UDP-N-acetylmuramoyl-L-alanyl-D-glutamate-2,6-diaminopimelate ligase is an enzyme of bacterial cell wall synthesis. The target here came from the Parcubacteria group and may represent a single domain of that protein. Its site spanned helices, strands and loops, with aromatic side chains set among numerous aspartates and asparagines.

Target sequence: MIKIVIVNNFQENRINQLIQRVFSKNFPTEILVTHINNLKNVILGNNNLYVIYNSDDDSINKIIKEIDCQKIDFGFNDEADFKVSDANITNDAINFKLNFKGNSVPIWLKNDSHTNNADEIYNFLSIICAGNLLGLNIIEISESLNG

Starting binder, a nanobody: QVQLVESGGGLVQAGGSLRLSCAVSGRTVSSRSMGWFRQAPGKEREFVATIAASGRATLYADSVKGRFTISRDTAKNMVFLQMNSLKIEDTALYYCAVSSYSGDYLSTSVDGYEYWGQGTQVTVSS

Residues are numbered sequentially along each chain, without an antibody numbering scheme. All structures and binding outcomes were computed, not measured.

In the starting model, the binder's CDR3 loop ran along target Asp56 and Asp58 and reached Phe10, Phe76, Ala118 and Tyr122. In CDR2, Arg56 formed a salt bridge with target Asp78, while Ala57 and Leu59 rested on target Phe76 and Ala87. Framework residues Asp62 and Lys65 met the target strand around Asn88 and Thr90. This design served as the first lead, and every mutation was made in the binder.

With Ser99Asp, Ser102Thr and Asp104Asn in CDR3, the modelled complex seemed far more loosely bound. Ser99 had made no persistent contact, whereas residues 102 and 104 had been hydrogen-bonded, backbone to backbone, with target Asp58 and Asp56. The candidate could not be placed reliably on the target. A new carboxylate may have been unwelcome near so acidic a surface, but its effect could not be separated from the others.

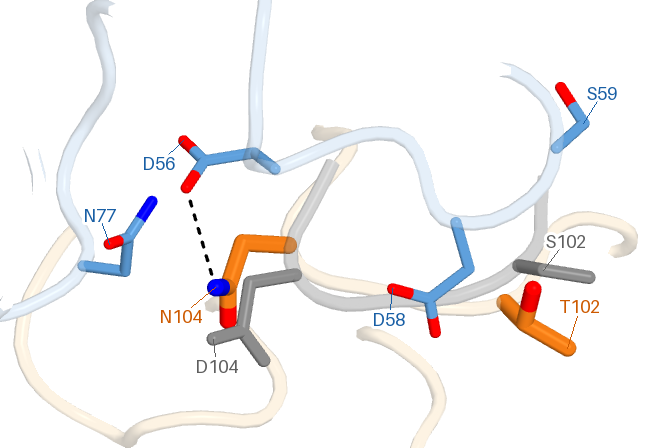
Asp104Asn and Ser102Thr near target Asp56, Asp58 and Asn77, with old side chains in gray, new ones in orange and target residues in blue. Here and below, any dashes link polar atoms that lie close in one sampled model; the text follows the consensus of the predictions, so the two can differ.

With Ser102Asn and Gly103His, the predicted affinity fell sharply. Ser102 had paired with the backbone of target Asp58, and Gly103 had grazed Asp56 and Asp58. No dependable binding arrangement emerged. Glycine permits close approach and unusual backbone angles, so histidine may have crowded or distorted the loop, although Asn102 could also have contributed.

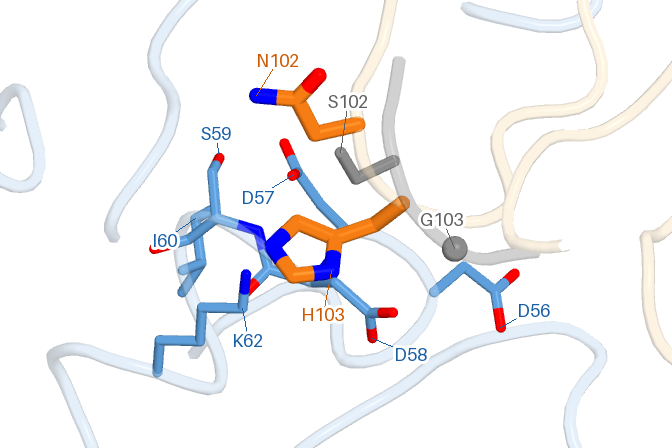
Gly103His and Ser102Asn, laid onto the earlier design's pose, near target Asp56, Asp57 and Asp58.

In the presence of Tyr105Phe, predicted binding appeared greatly diminished. This CDR3 tyrosine had lain against target Tyr122 and made hydrogen bonds to Asp119 and the Asp56 backbone. Phenylalanine lacks only the hydroxyl, yet the candidate's position became uncertain, suggesting that this version of the loop relied on the bond to Asp119.

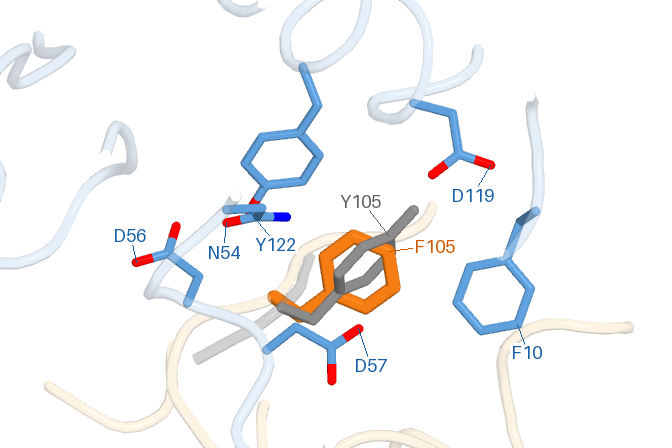
Tyr105Phe among target Asp56, Asp119 and Tyr122.

A candidate carrying Arg56Ser, Ser102Thr and Asp104Asn was predicted to underperform the current lead by a wide margin. It had no well-defined placement. Serine could supply neither the charge nor the reach with which Arg56 had engaged target Asp78, a plausible cost. However, the other mutations were shared with the first candidate, so the arginine's role was not isolated.

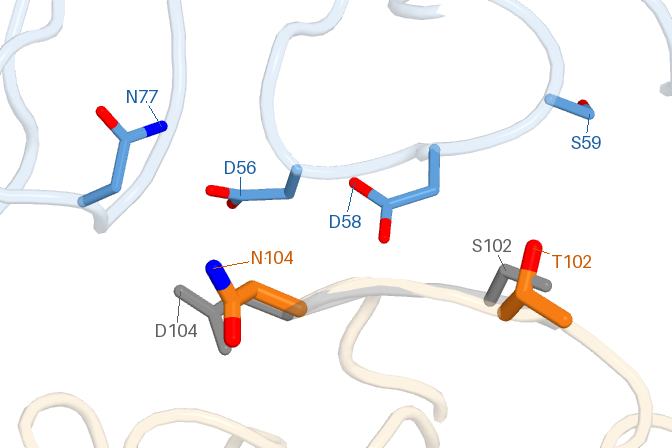
Asp104Asn and Ser102Thr beside target Asp56, Asp58 and Asn77.

Introduced into the current lead, Tyr101Arg and Ser102Thr boosted predicted binding. Like the tyrosine, Arg101 lay against target Phe10, but it added a salt bridge to Asp57. Thr102 preserved the backbone pairing with target Asp58, to which the backbone of Gly103 now also made a hydrogen bond. Arginine seemed well suited to an aromatic ring beside an acid, offering a long, flat surface and a positive charge, though the credit belonged to the pair. Both mutations were carried forward.

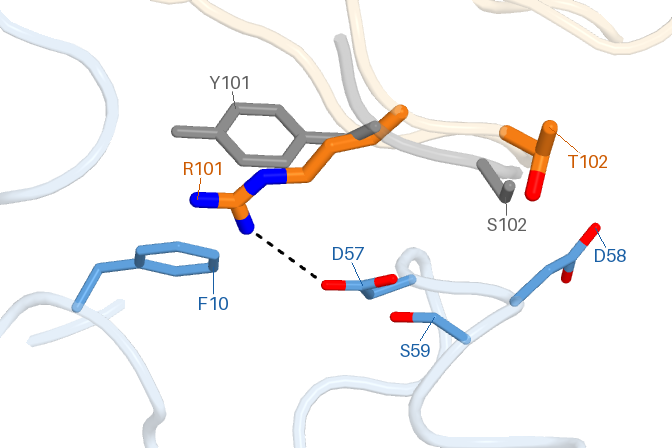
Ser102Thr and Tyr101Arg near target Phe10, Asp57 and Asp58.

All told, the Arg101Trp candidate was predicted to bind much more weakly. It failed to settle convincingly on the target. Tryptophan might have covered target Phe10, but could not replace the salt bridge to Asp57. Since the uncharged tyrosine had been accommodated earlier, the larger ring's bulk may have mattered too.

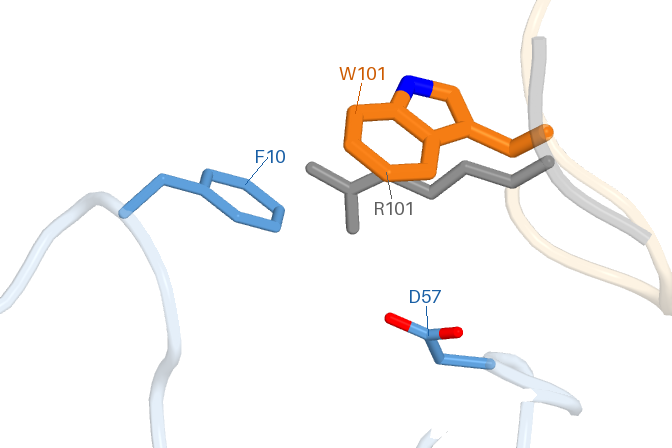
Arg101Trp beside target Phe10 and Asp57.

With Tyr105Phe, now made in the new lead, the modelled complex seemed much more loosely bound. The tyrosine had been touching target Asp56 and Tyr122 and hydrogen-bonding to Asp119, and without its hydroxyl the placement was again unreliable. The changes at 101 and 102 had apparently not made that group dispensable.

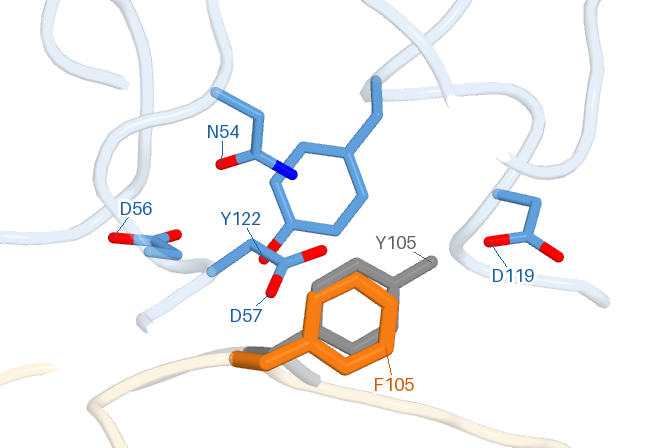
Tyr105Phe near target Asp56, Asp119 and Tyr122.

With Asp104Asn, Tyr105Phe and Leu106Ile together, the predicted affinity rose. Asn104 kept its packing and backbone bond with target Asp56 while removing a negative charge from beside that carboxylate. Phe105 gave up the bond to target Asp119 but stayed against Tyr122. Ile106, like leucine, contacted target Phe76 and hydrogen-bonded to Tyr122 through its backbone, and binder Arg56 gained packing on target Asp78.

Relief of charge repulsion, perhaps helped by the stiffer, β-branched isoleucine, may have made the hydroxyl unnecessary. Both Asp104Asn and Tyr105Phe had appeared in poorer candidates, so their value seemed to depend on their surroundings. All three mutations entered the current lead.

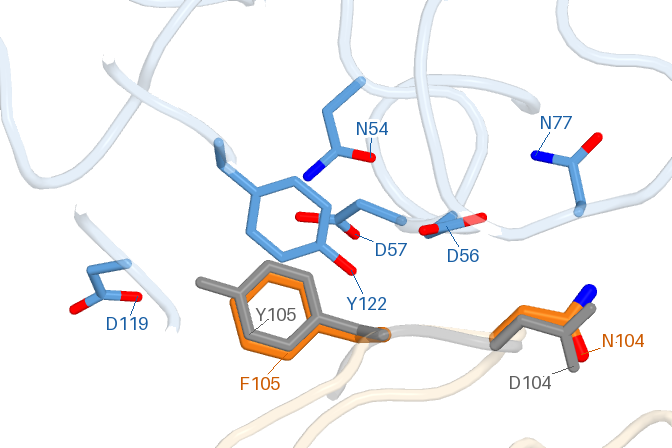
Tyr105Phe and Asp104Asn among target Asp56, Asn77, Asp119 and Tyr122.

In the presence of Ser54Asn in CDR2, predicted binding appeared enhanced. The serine had made no lasting contact, whereas the longer asparagine just brushed target Phe76, Asn77 and Asp78. Binder Leu59 gained packing on target Ile89, while Arg56 lost its packing on Asp78 but kept the salt bridge. Such light contacts did not fully explain the gain, which may have reflected a small shift in how CDR2 sat. The mutation was retained.

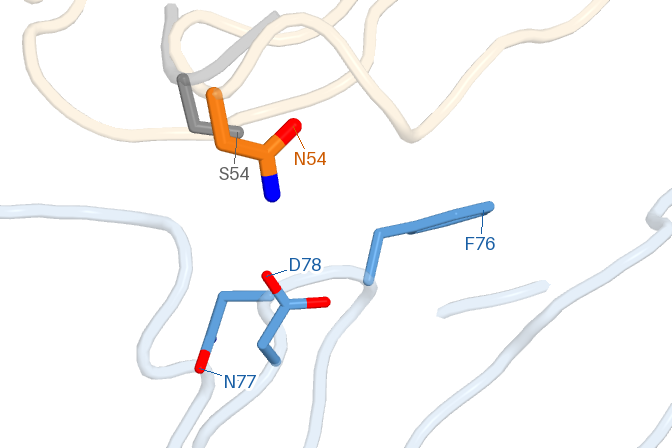
Ser54Asn beside target Phe76, Asn77 and Asp78.

A candidate with Ile106Leu and Thr108Asn in CDR3 was predicted to fall far short of the current lead. Leu106 maintained the contacts with target Phe76 and Tyr122. Asn108 preserved threonine's packing and hydrogen bond with target Ala118, and also reached Asn117. The contacts therefore offered no explanation, although both mutations removed β-branching that may have steadied the loop.

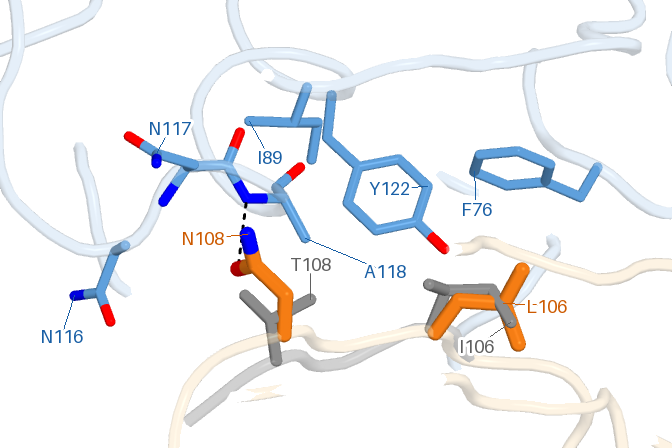
Thr108Asn and Ile106Leu near target Phe76, Asn117, Ala118 and Tyr122.

Placed in the current lead, Asn54Val and Ile106Leu severely impaired predicted binding. Leucine again kept isoleucine's contacts, but valine no longer brushed the target loop from Phe76 to Asp78. Binder Arg56 lost its salt bridge to target Asp78, and binder Asn104 lost the packing it had by then on target Asn77. Valine, short like the original serine, may have left this region less well supported, though the leucine could not be excluded as a cause.

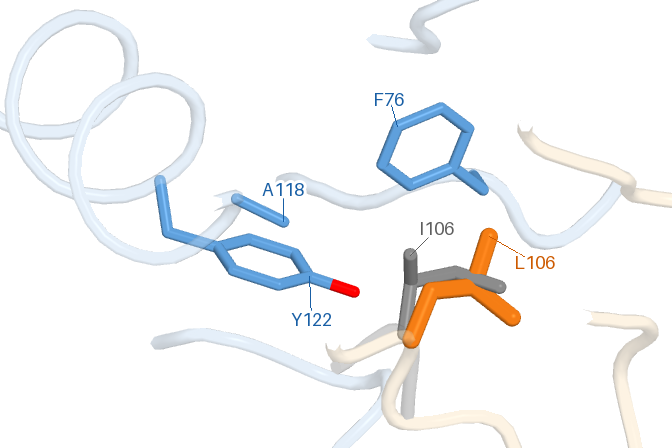
Ile106Leu among target Phe76, Ala118 and Tyr122.

Overall, the candidate bearing Phe105Ile and Ser109Gly in CDR3 was predicted to bind more weakly. Ile105 retained the contacts with target Asp56 and Tyr122 and added one with Asp57. Gly109 grazed target Asn116, where serine had made no regular contact, and binder Asn104 lost its packing on target Asn77. An aliphatic side chain may have matched Tyr122 less well than a ring, or glycine may have loosened the loop.

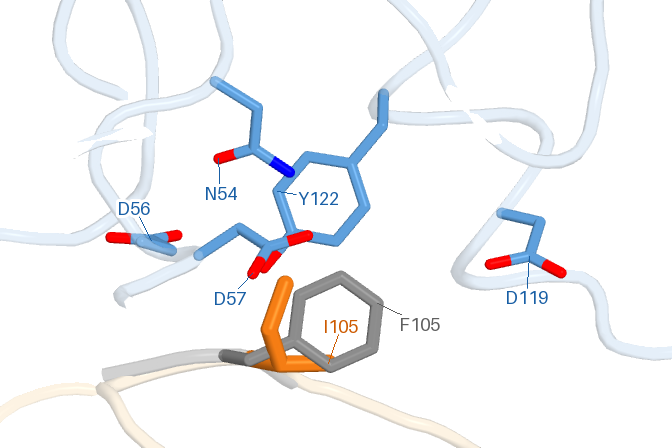
Phe105Ile near target Asp56, Asp57 and Tyr122.

With Asn104Ser, the modelled complex seemed far more loosely bound. Serine kept the backbone bond to target Asp56 and still touched Asp56 and Asn77. Binder Leu59 even gained packing on target Asn88, and Thr102 a hydrogen bond to target Asp58. These contacts did not account for the decline, though the smaller side chain may have filled the space less well.

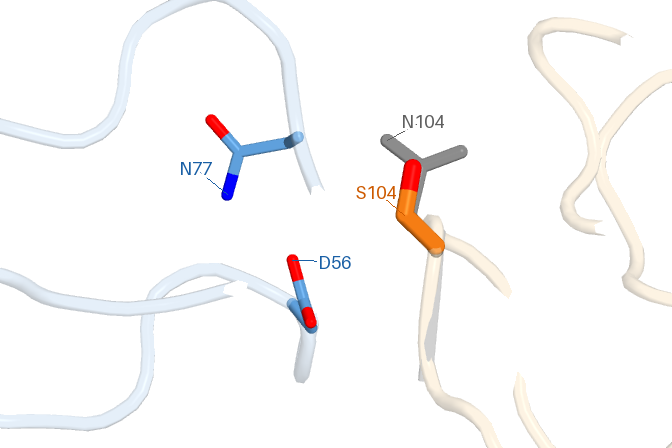
Asn104Ser beside target Asp56 and Asn77.

With Gly103Ser and Ile106Leu, the predicted affinity dropped steeply. Gly103 had bonded to target Asp58 through its backbone and Ile106 had rested on target Phe76, but this candidate had no trustworthy placement. Leucine had remained in position in other models, which cast suspicion on the serine. As with histidine earlier, a side chain at 103 may have been hard to accommodate, though neither was tested alone.

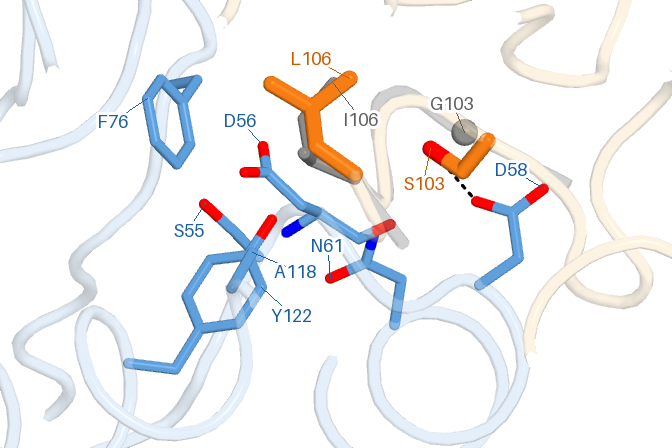
Gly103Ser and Ile106Leu near target Asp56, Asp58, Phe76 and Tyr122.

In the presence of Ile106Phe, Ser107Leu and Thr108His, predicted binding appeared markedly diminished. Ile106 had contacted target Phe76 and Tyr122, Ser107 had skimmed Ala118, and Thr108 had packed and hydrogen-bonded there. All three replacements were larger, and the binder could no longer be positioned with confidence. Crowding against the target helix was a reasonable inference, with no single mutation identifiable as the cause.

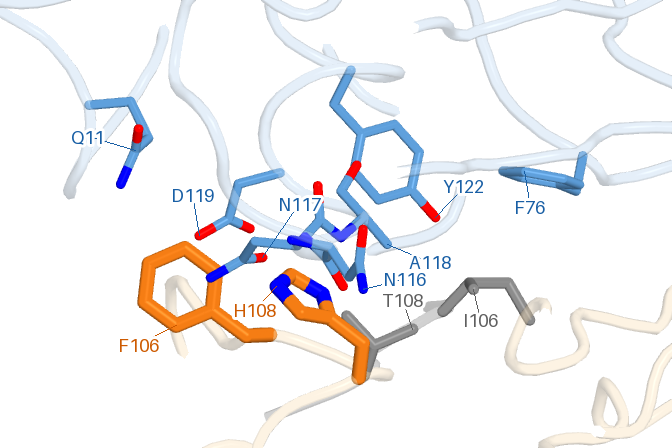
Thr108His and Ile106Phe, laid onto the earlier design's pose, near target Phe76, Ala118 and Tyr122.

The Asn104Leu candidate was predicted to underperform the current lead substantially. Asparagine had sat against target Asp56 and Asn77, and with leucine no reliable arrangement was found. The side chains are similar in size, so the result suggested that these polar neighbours called for a polar partner.

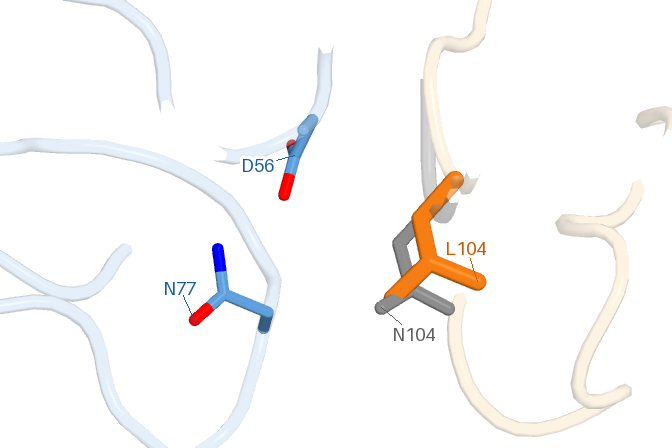
Asn104Leu beside target Asp56 and Asn77.

The best design overall combined Ser54Asn, Tyr101Arg, Ser102Thr, Asp104Asn, Tyr105Phe and Leu106Ile. It was predicted to bind far better than the starting nanobody, and its interface was modelled with confidence.

Final sequence: QVQLVESGGGLVQAGGSLRLSCAVSGRTVSSRSMGWFRQAPGKEREFVATIAANGRATLYADSVKGRFTISRDTAKNMVFLQMNSLKIEDTALYYCAVSSRTGNFISTSVDGYEYWGQGTQVTVSS

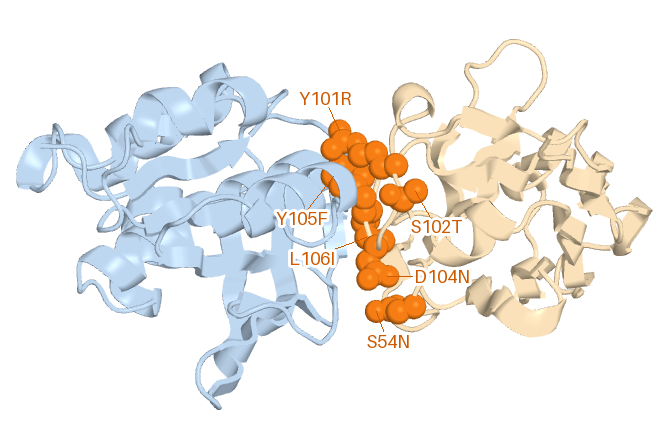
The whole final complex, with the target in pale blue, the binder in pale orange and the side chains that differ from the start as orange spheres.

For this target, the predictions favored a CDR3 whose residues 102 to 105 made backbone hydrogen bonds with target Asp56 and Asp58. The preferred binder side chains were arginine at 101, against target Phe10 and Asp57; threonine and glycine at 102 and 103; and a neutral amide at 104, beside target Asp56 and Asn77. An aromatic ring at 105 met target Tyr122, with phenylalanine favored only alongside Asn104 and Ile106. The compact, branched Ile106 and Thr108 suited target Phe76 and Ala118. In CDR2, the models favored asparagine at 54 and retained Arg56 opposite target Asp78, with Ala57, Leu59 and framework Asp62 and Lys65 completing the interface.

The predictions argued against tryptophan at 101, serine or leucine at 104, and removing the hydroxyl at 105 on its own. Less certainly, because the mutations came in groups, they disfavored any side chain at 103, a return to leucine at 106, and added bulk across 106 to 108.